Side-chain swaps in a nanobody against a bacterial acetyltransferase

The target was 2,3,4,5-tetrahydropyridine-2,6-dicarboxylate N-acetyltransferase from Bacillota.

Target sequence: MIRKFERYIPDIDKSCFVVDNAEVIGKVKLCKNVNIWFGAVLRGDVSNIYVGKGSNIQDNCTVHTGEKSPAEIGEYVTVGHNAVIHGAKIGDNSLIGMGSIILDNAEIGSESIIGAGSLVTKNKKIPSGVLCMGSPAKVIRKLTLEEKKSLRRSAEDYIERAKNYSEY

Starting nanobody, numbered sequentially along its chain: EVQLVESGGGLVQPGGSLTLSCAASGSTEIFWFMAWYRQAPGKKRELVAGILSNRSTFYMDSVKGRFTISRDNAKNSVYLQMNSLRAEDTAVYYCAAQSLRDLIYMYWGQGTLVTVSS

Backbone model:
């Protein structure tokens, strides 16, 4: 369901795919080709939530914010199943592994992978182009070119998957 | 269909050793990432050790120096050598694998119980 909060109505590009049982509330902007999957909750009742073009928010993800910590998800970002993004900034083309928790004012650089089940603590700054994993998350190494290519492919595959759901 | 089958769990005394094994079937691809997670009663599942296809490794702090992860790419298998076991290592241990083609999904095994007790 798409819901207002006070005077704020979600700003959703007409190209977006938002499944019926997702909750998108209040101060939320979804850019071109964003796709929001089953049971996801984007609750913009504190500060703003921004999701850049081509990004996907997968099944049962939670996106929420603090008063001084908006959520800013860049372009062609993959947010894997059951992830929690709370008041964090995610750089373009990055992948958040399933079940990860990203906390207030953490910044994930572009073209980076947060491994499944990781915890990125408040205010942590993760460089661009790295593999990071664990609880708490640590930088493991730089990504290879092949690994970086897989990041954009992941986001593009989800755009296509959303189109297939819309056509039937 | 990808399937992961763990073995090697059991009952061991403190200070003892176990070797966990996990074999993957249903794919001819070398998995980009293979790992062991564990879940103790009342706790959430946590990454214990991971190994990439180029054999780069990661260990949680509490197991460094005691546990060693390795893999056999030809057999699509991952191993965890656990030495100097402690009561706090008691948990169900899960094998996990991830393909570079499917960065979104983690494949999981059924788990094998490790009990460290006098």
């Amino acid at each position: 369901m798409i819901r207002k909060f006070e005077r704020y109505i979600p700003d959703i590009d007409k190209s977006c795919f938002v499944v019926d049982n997702a909750e998108v509330i209040g101060k939320v902007k979804l850019c071109k080709n964003v796709n929001i999957w089953f049971g996801a909750v984007l609750r913009g009742d504190v500060s703003n939530i921004y999701v850049g073009k081509g990004s996907n928010i997968q099944d049962n993800c939670t996106v929420h914010t603090g008063e001084k910590s908006p959520a800013e998800i860049g372009e062609y970002v993959t947010v894997g199943h059951n992830a929690v993004i709370h008041g964090a900034k995610i750089g373009d083309n990055s992948l958040i592994g399933m079940g990860s928790i990203i906390l207030d004012n953490a910044e994930i650089g572009s073209e980076s992978i947060i491994g499944a089940g990781s915890l990125v603590t408040k205010n942590k700054k993760i460089p661009s182009g790295v593999l990071c994993m664990g609880s708490p998350a640590k930088v493991i190494r730089k990504l290879t070119l092949e690994e970086k290519k897989s990041l954009r492919r992941s986001a593009e595959d989800y755009i296509e998957r959303a189109k297939n759901y819309s056509e039937y | 269909e990808v399937q992961l089958v763990e073995s090697g769990g059991g009952l061991v005394q403190p200070g003892g050793s176990l070797t966990l094994s996990c074999a993957a079937s249903g794919s001819t691809e070398i998995f980009w990432f293979m790992a062991w997670y564990r879940q103790a009663p009342g706790k959430k599942r946590e990454l214990v050790a991971g190994i990439l296809s180029n054999r780069s490794t990661f260990y949680m702090d509490s197991v460094k120096g005691r546990f060693t992860i390795s893999r056999d790419n030809a057999k699509n298998s991952v191993y965890l050598q656990m030495n100097s076991l402690r009561a706090e290592d008691t948990a169900v241990y899960y094998c996990a694998a991830q393909s570079l083609r499917d960065l979104i999904y983690m494949y999981w095994g059924q788990g094998t119980l490790v009990t460290v007790s006098s």

Nothing here was measured; all structures and outcomes were computational predictions.

Round 1 tried Trp32Arg/Tyr105Lys in the binder. Trp32, in CDR1, lay against the target's Ile113, Leu131 and Glu147 and hydrogen-bonded to that glutamate. Tyr105, in CDR3, grazed target His81, Met98 and Tyr158. There was reason to expect much weaker binding from the pair. No reliable pose emerged, perhaps because arginine suited the hydrophobic patch poorly, though either swap could have been responsible.

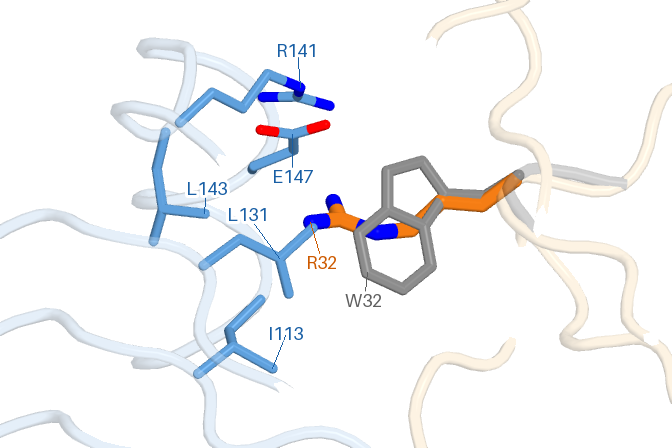
Trp32Arg overlaid on the starting pose near target Ile113, Leu131 and Glu147, with the old side chain gray, the new one orange and target residues blue. These views use one predicted model apiece and draw its polar contacts as dashes; some don't hold up in repeat predictions, and the text doesn't count them.

Round 2 made Ser56Thr/Phe58Tyr in CDR2. Ser56 brushed target Arg141, while Phe58 rested on target Gly134 and Ile140. Predicted affinity came out far ahead of the start, and this variant became the running best. Tyr58 kept both contacts and added target Met133, while Thr56 lightly touched target Ile140 and Arg141. Fuller coverage of this largely nonpolar surface probably helped, but neither swap was tested alone.

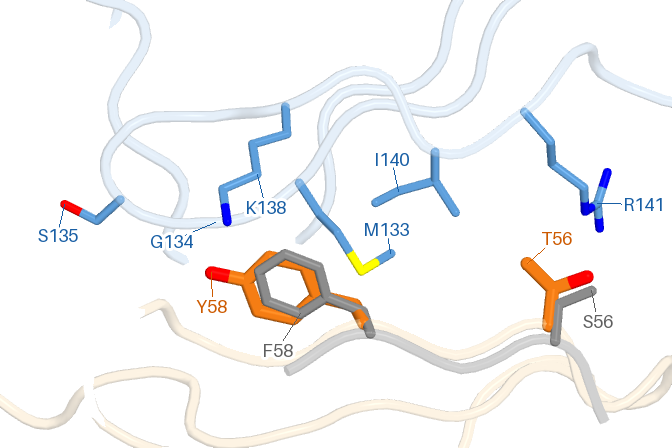
Ser56Thr/Phe58Tyr beside target Met133, Gly134, Ile140 and Arg141.

Round 3 tried Thr57Val/Leu103His. Thr57, in CDR2, skimmed target Ile140, and Leu103, in CDR3, sat against target Leu95 and Ser150. The computed effect was strongly unfavorable for binding. The variant could not be placed with confidence; one possibility is that polar histidine was a poor partner for the target's leucine.

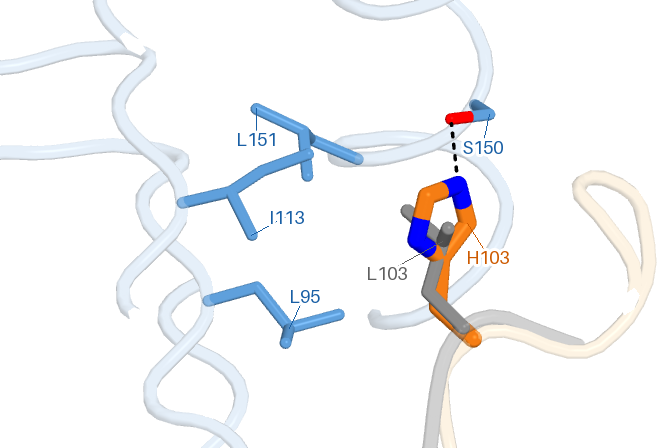
Leu103His near target Leu95, Ile113, Ser150 and Leu151.

Round 4 made the single swap Tyr58Lys, replacing the ring that covered target Met133, Gly134 and Ile140. Modelled with the target, the variant was seemingly a far weaker binder. Its pose was uncertain, but lysine presumably gave up a broad packing face while bringing positive charge near target Lys138 and Arg141.

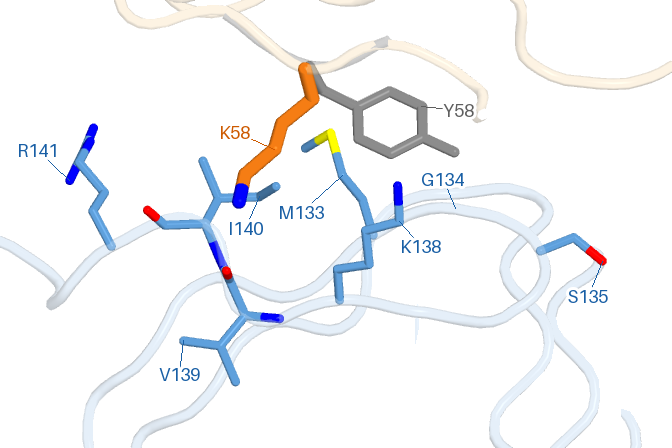
Tyr58Lys overlaid on the earlier pose, with target Met133, Lys138, Ile140 and Arg141.

Round 5 tried Phe33Val/Asp102Ser. Phe33, in CDR1, leaned on target Met133, and Asp102, in CDR3, just reached target Arg161. The pair amounted to a large downgrade in predicted binding, with no dependable pose. Valine may have been too short to reach the methionine, or removing the aspartate may have cost a charge attraction.

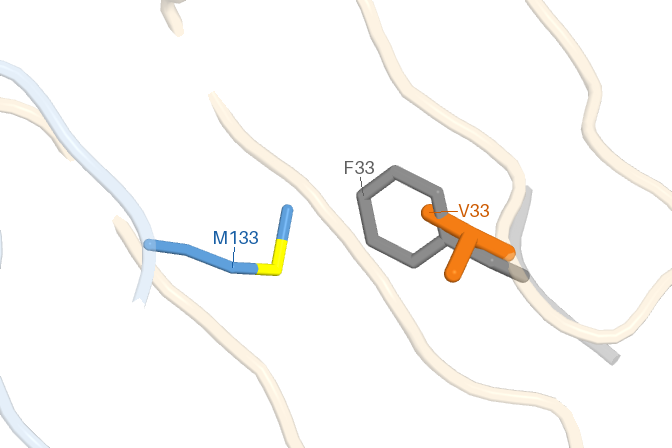
Phe33Val beside target Met133.

Round 6 made Leu52Tyr/Leu100Ser. Leu52, in CDR2, contacted target Leu131, and Leu100, in CDR3, lay along the target's helical Glu146, Glu147 and Ser150. As far as modelled binding went, the pair was severely detrimental. With no trustworthy pose, crowding by tyrosine and lost packing with serine both remained guesses.

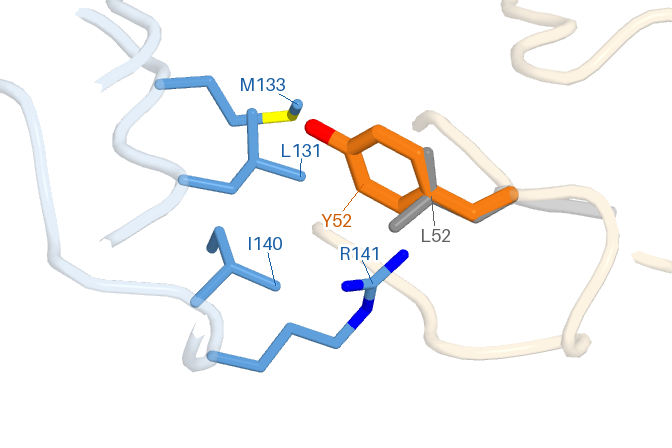
Leu52Tyr overlaid on the earlier pose, with target Leu131, Met133, Ile140 and Arg141.

Round 7 tried Met106Ile in CDR3, where the methionine nestled against target Met98. There was reason to expect that the swap strengthened binding, and it joined the running best. Ile106 touched the same residue, so the contacts did not explain the gain. A branched, less flexible side chain may have lost less freedom on binding.

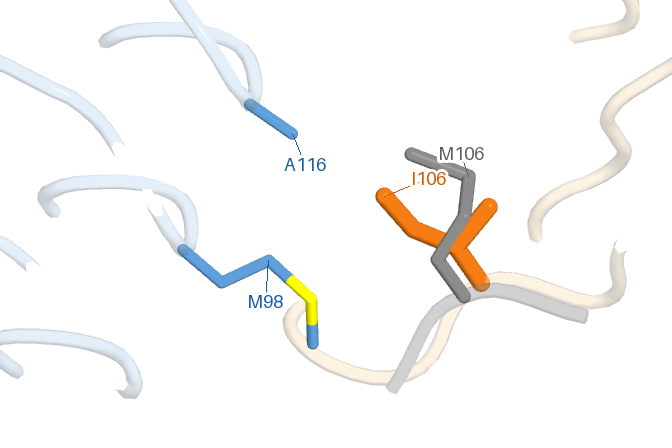
Met106Ile near target Met98 and Ala116.

Round 8 made Trp32Arg/Leu100Tyr. Trp32 covered target Ile113, Leu131 and Glu147, and Leu100 met target Glu146, Glu147 and Ser150. Set against the running best, predicted affinity came out far behind, and the pose was unreliable. Sharing Trp32Arg with round 1 cast suspicion on that swap, although the bulkier Tyr100 could also have contributed.

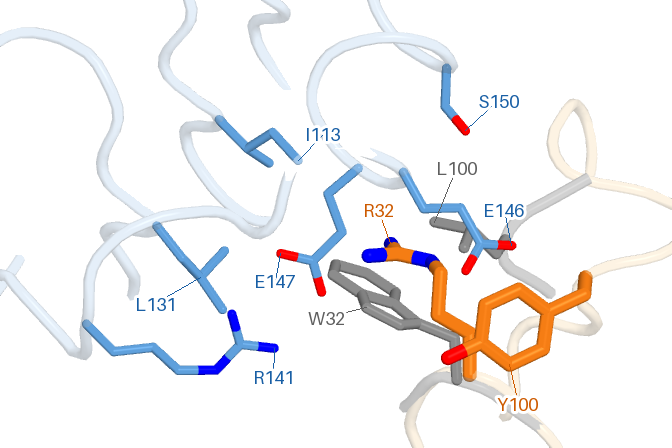
Trp32Arg/Leu100Tyr overlaid on the earlier pose, with target Ile113, Leu131, Glu147 and Ser150.

Round 9 tried Thr57Ser/Tyr105Gly. The old residues made only glancing contacts, with target Ile140 and Met98 respectively. The predicted effect on binding was highly unfavorable. Neither new residue touched the target consistently, but such small losses hardly explained the result. Glycine might have loosened CDR3, since a residue can support a loop's shape while making little target contact.

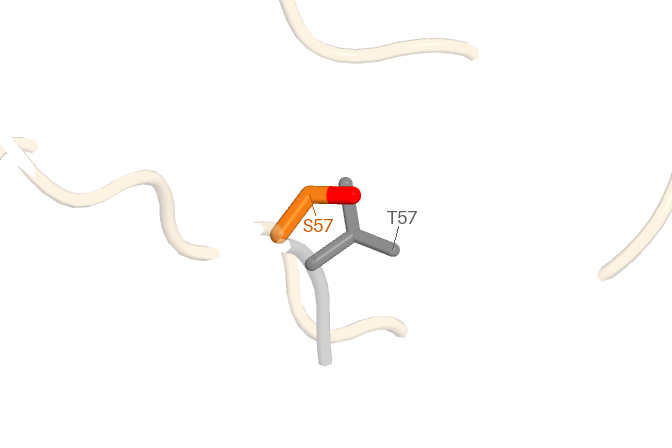
Thr57Ser, with no target residue close enough to be drawn.

Round 10 made Asn54Asp/Ile104Pro. Asn54, in CDR2, grazed target Arg141, and Ile104, in CDR3, rested on target Thr78 and Leu95. In the modelled complex the variant seemed a stronger binder, and it became the running best. Asp54 formed a salt bridge with target Arg141, and Pro104 added target Gln58 and Gly80 to the existing contacts. Binder Leu103 traded its packing against target Leu95 and Ser150 for a backbone hydrogen bond to target Ser154. Charge pairing, a stiffer loop or both could have produced the gain.

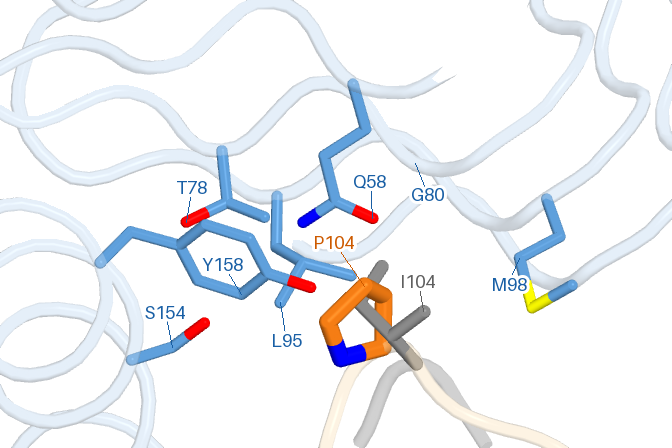
Ile104Pro among target Gln58, Thr78, Gly80 and Leu95.

Round 11 tried Leu103Tyr/Pro104His. Leu103 made that backbone bond to target Ser154, and Pro104 fitted against target Gln58, Thr78, Gly80 and Leu95. The swaps were a major downgrade to predicted binding. Tyr103 met target Leu95, Ile113 and Leu151 and hydrogen-bonded to target Ser150, while His104 touched target Tyr158 and made a backbone hydrogen bond to target His81. However, binder Tyr37 lost its hydrogen bond to the backbone of target Ala116, and binder Leu100 lost target Glu146. The larger residues may have gained local contacts at the expense of the overall fit.

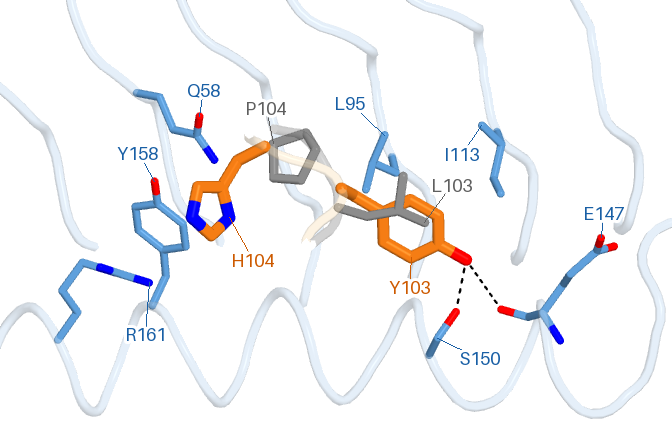
Leu103Tyr/Pro104His near target Gln58, Leu95, Ile113, Ser150 and Tyr158.

Round 12 made Trp32His/Thr56Glu. Trp32 spanned target Ile113, Leu131 and Glu147, while Thr56 brushed target Ile140 and Arg141. For computed binding, the pair was very detrimental, leaving no credible pose. Histidine may have offered too little hydrophobic surface, though the glutamate's share could not be separated.

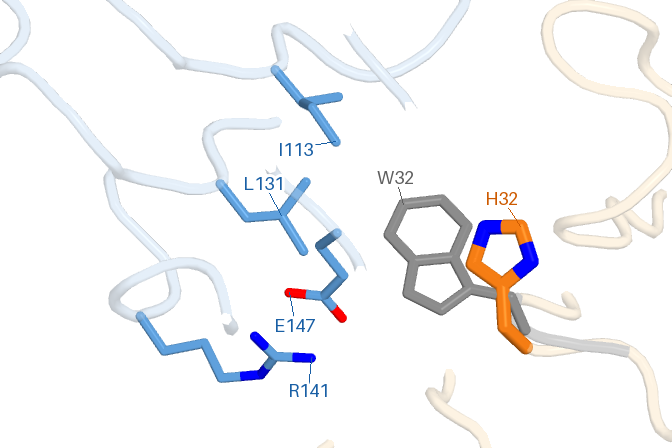
Trp32His overlaid on the earlier pose, with target Ile113, Leu131 and Glu147.

Round 13 tried Thr56Asn/Tyr58Ile. Thr56 skimmed target Ile140 and Arg141, and Tyr58 by now covered target Met133, Gly134, Lys138 and Ile140. There was reason to expect weaker binding. Asn56 grazed only the arginine, Ile58 kept only the methionine and isoleucine, and binder Tyr59 lost a backbone hydrogen bond to target Lys138. Together with round 4, this suggested that position 58 benefited from a flat ring.

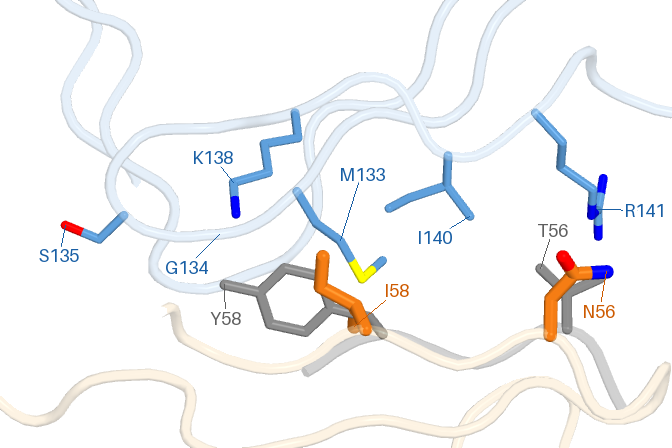
Thr56Asn/Tyr58Ile beside target Met133, Gly134, Lys138, Ile140 and Arg141.

Round 14 made Trp32Phe/Ile106Ala. Trp32 lay on target Ile113 and Leu131 and hydrogen-bonded to target Glu147, while Ile106 pressed against target Met98. Predicted affinity came out far behind the running best. Phe32 lost the leucine contact and the hydrogen bond, and Ala106 scarcely reached the methionine. Binder Leu52 gained target Arg141, but target Lys138 lost its bond to binder Tyr59 and came close to the like-charged binder Lys64. Shrinking either side chain plausibly loosened the fit.

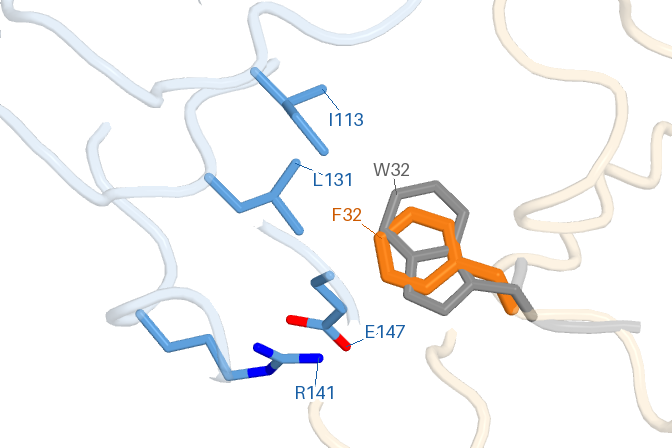
Trp32Phe near target Ile113, Leu131 and Glu147.

Round 15 tried Pro104Thr/Ile106Met. Pro104 contacted target Gln58, Thr78, Gly80 and Leu95, and Ile106 contacted target Met98. The predicted effect on binding was about neutral, so the running best stood. Thr104 met target Gln58 and Tyr158, and Met106 kept target Met98. Binder Leu103 regained target Leu95 but lost its bond to target Ser154. Since methionine had trailed isoleucine in round 7, the rearranged contacts may have compensated for its return.

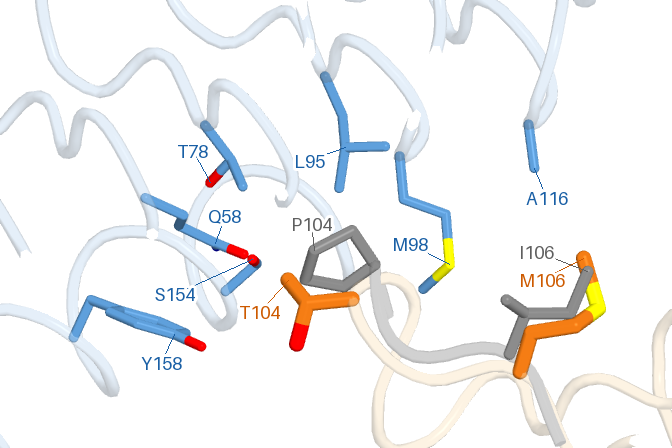
Pro104Thr/Ile106Met among target Gln58, Leu95, Met98 and Tyr158.

The overall best came from round 10 and carried Asn54Asp/Ser56Thr/Phe58Tyr/Ile104Pro/Met106Ile. It had a confidently modelled interface and was predicted to bind far better than the start.

Its sequence: EVQLVESGGGLVQPGGSLTLSCAASGSTEIFWFMAWYRQAPGKKRELVAGILSDRTTYYMDSVKGRFTISRDNAKNSVYLQMNSLRAEDTAVYYCAAQSLRDLPYIYWGQGTLVTVSS

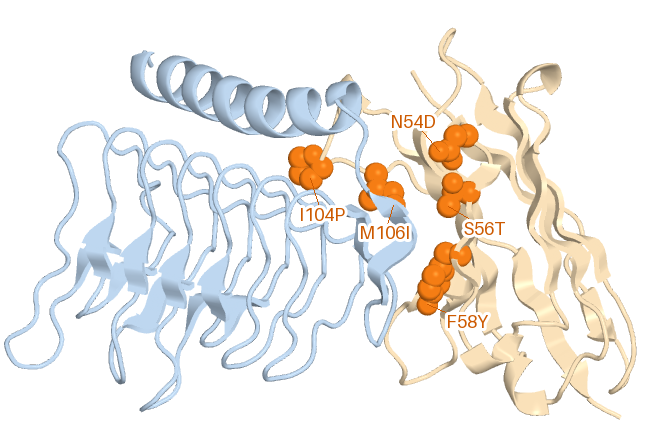
The whole final complex, with the target pale blue, the binder pale orange and side chains that differ from the start as orange spheres.

The predictions favored aromatic and hydrophobic cover for the target's Ile113, Leu131, Met133 and Ile140. The clearest case was binder Tyr58. Binder Trp32, a large ring able to donate a hydrogen bond to target Glu147, also appeared important, although it was only changed in pairs. The same caution applied to binder Phe33, Leu52, Leu100 and Leu103. The framework's Tyr37, Leu47 and Asp61 contacted target Ala116, Met133 and Lys138 respectively, but were never varied.

Elsewhere on the binder, the predictions favored isoleucine at 106 against target Met98, and an acid at 54 facing target Arg141 together with a compact residue at 104, whether proline or possibly threonine. They argued against lysine at 58, and against combinations that shrank the rings at 32 or 33, put aromatic rings at 103 and 104, or introduced glycine at 105.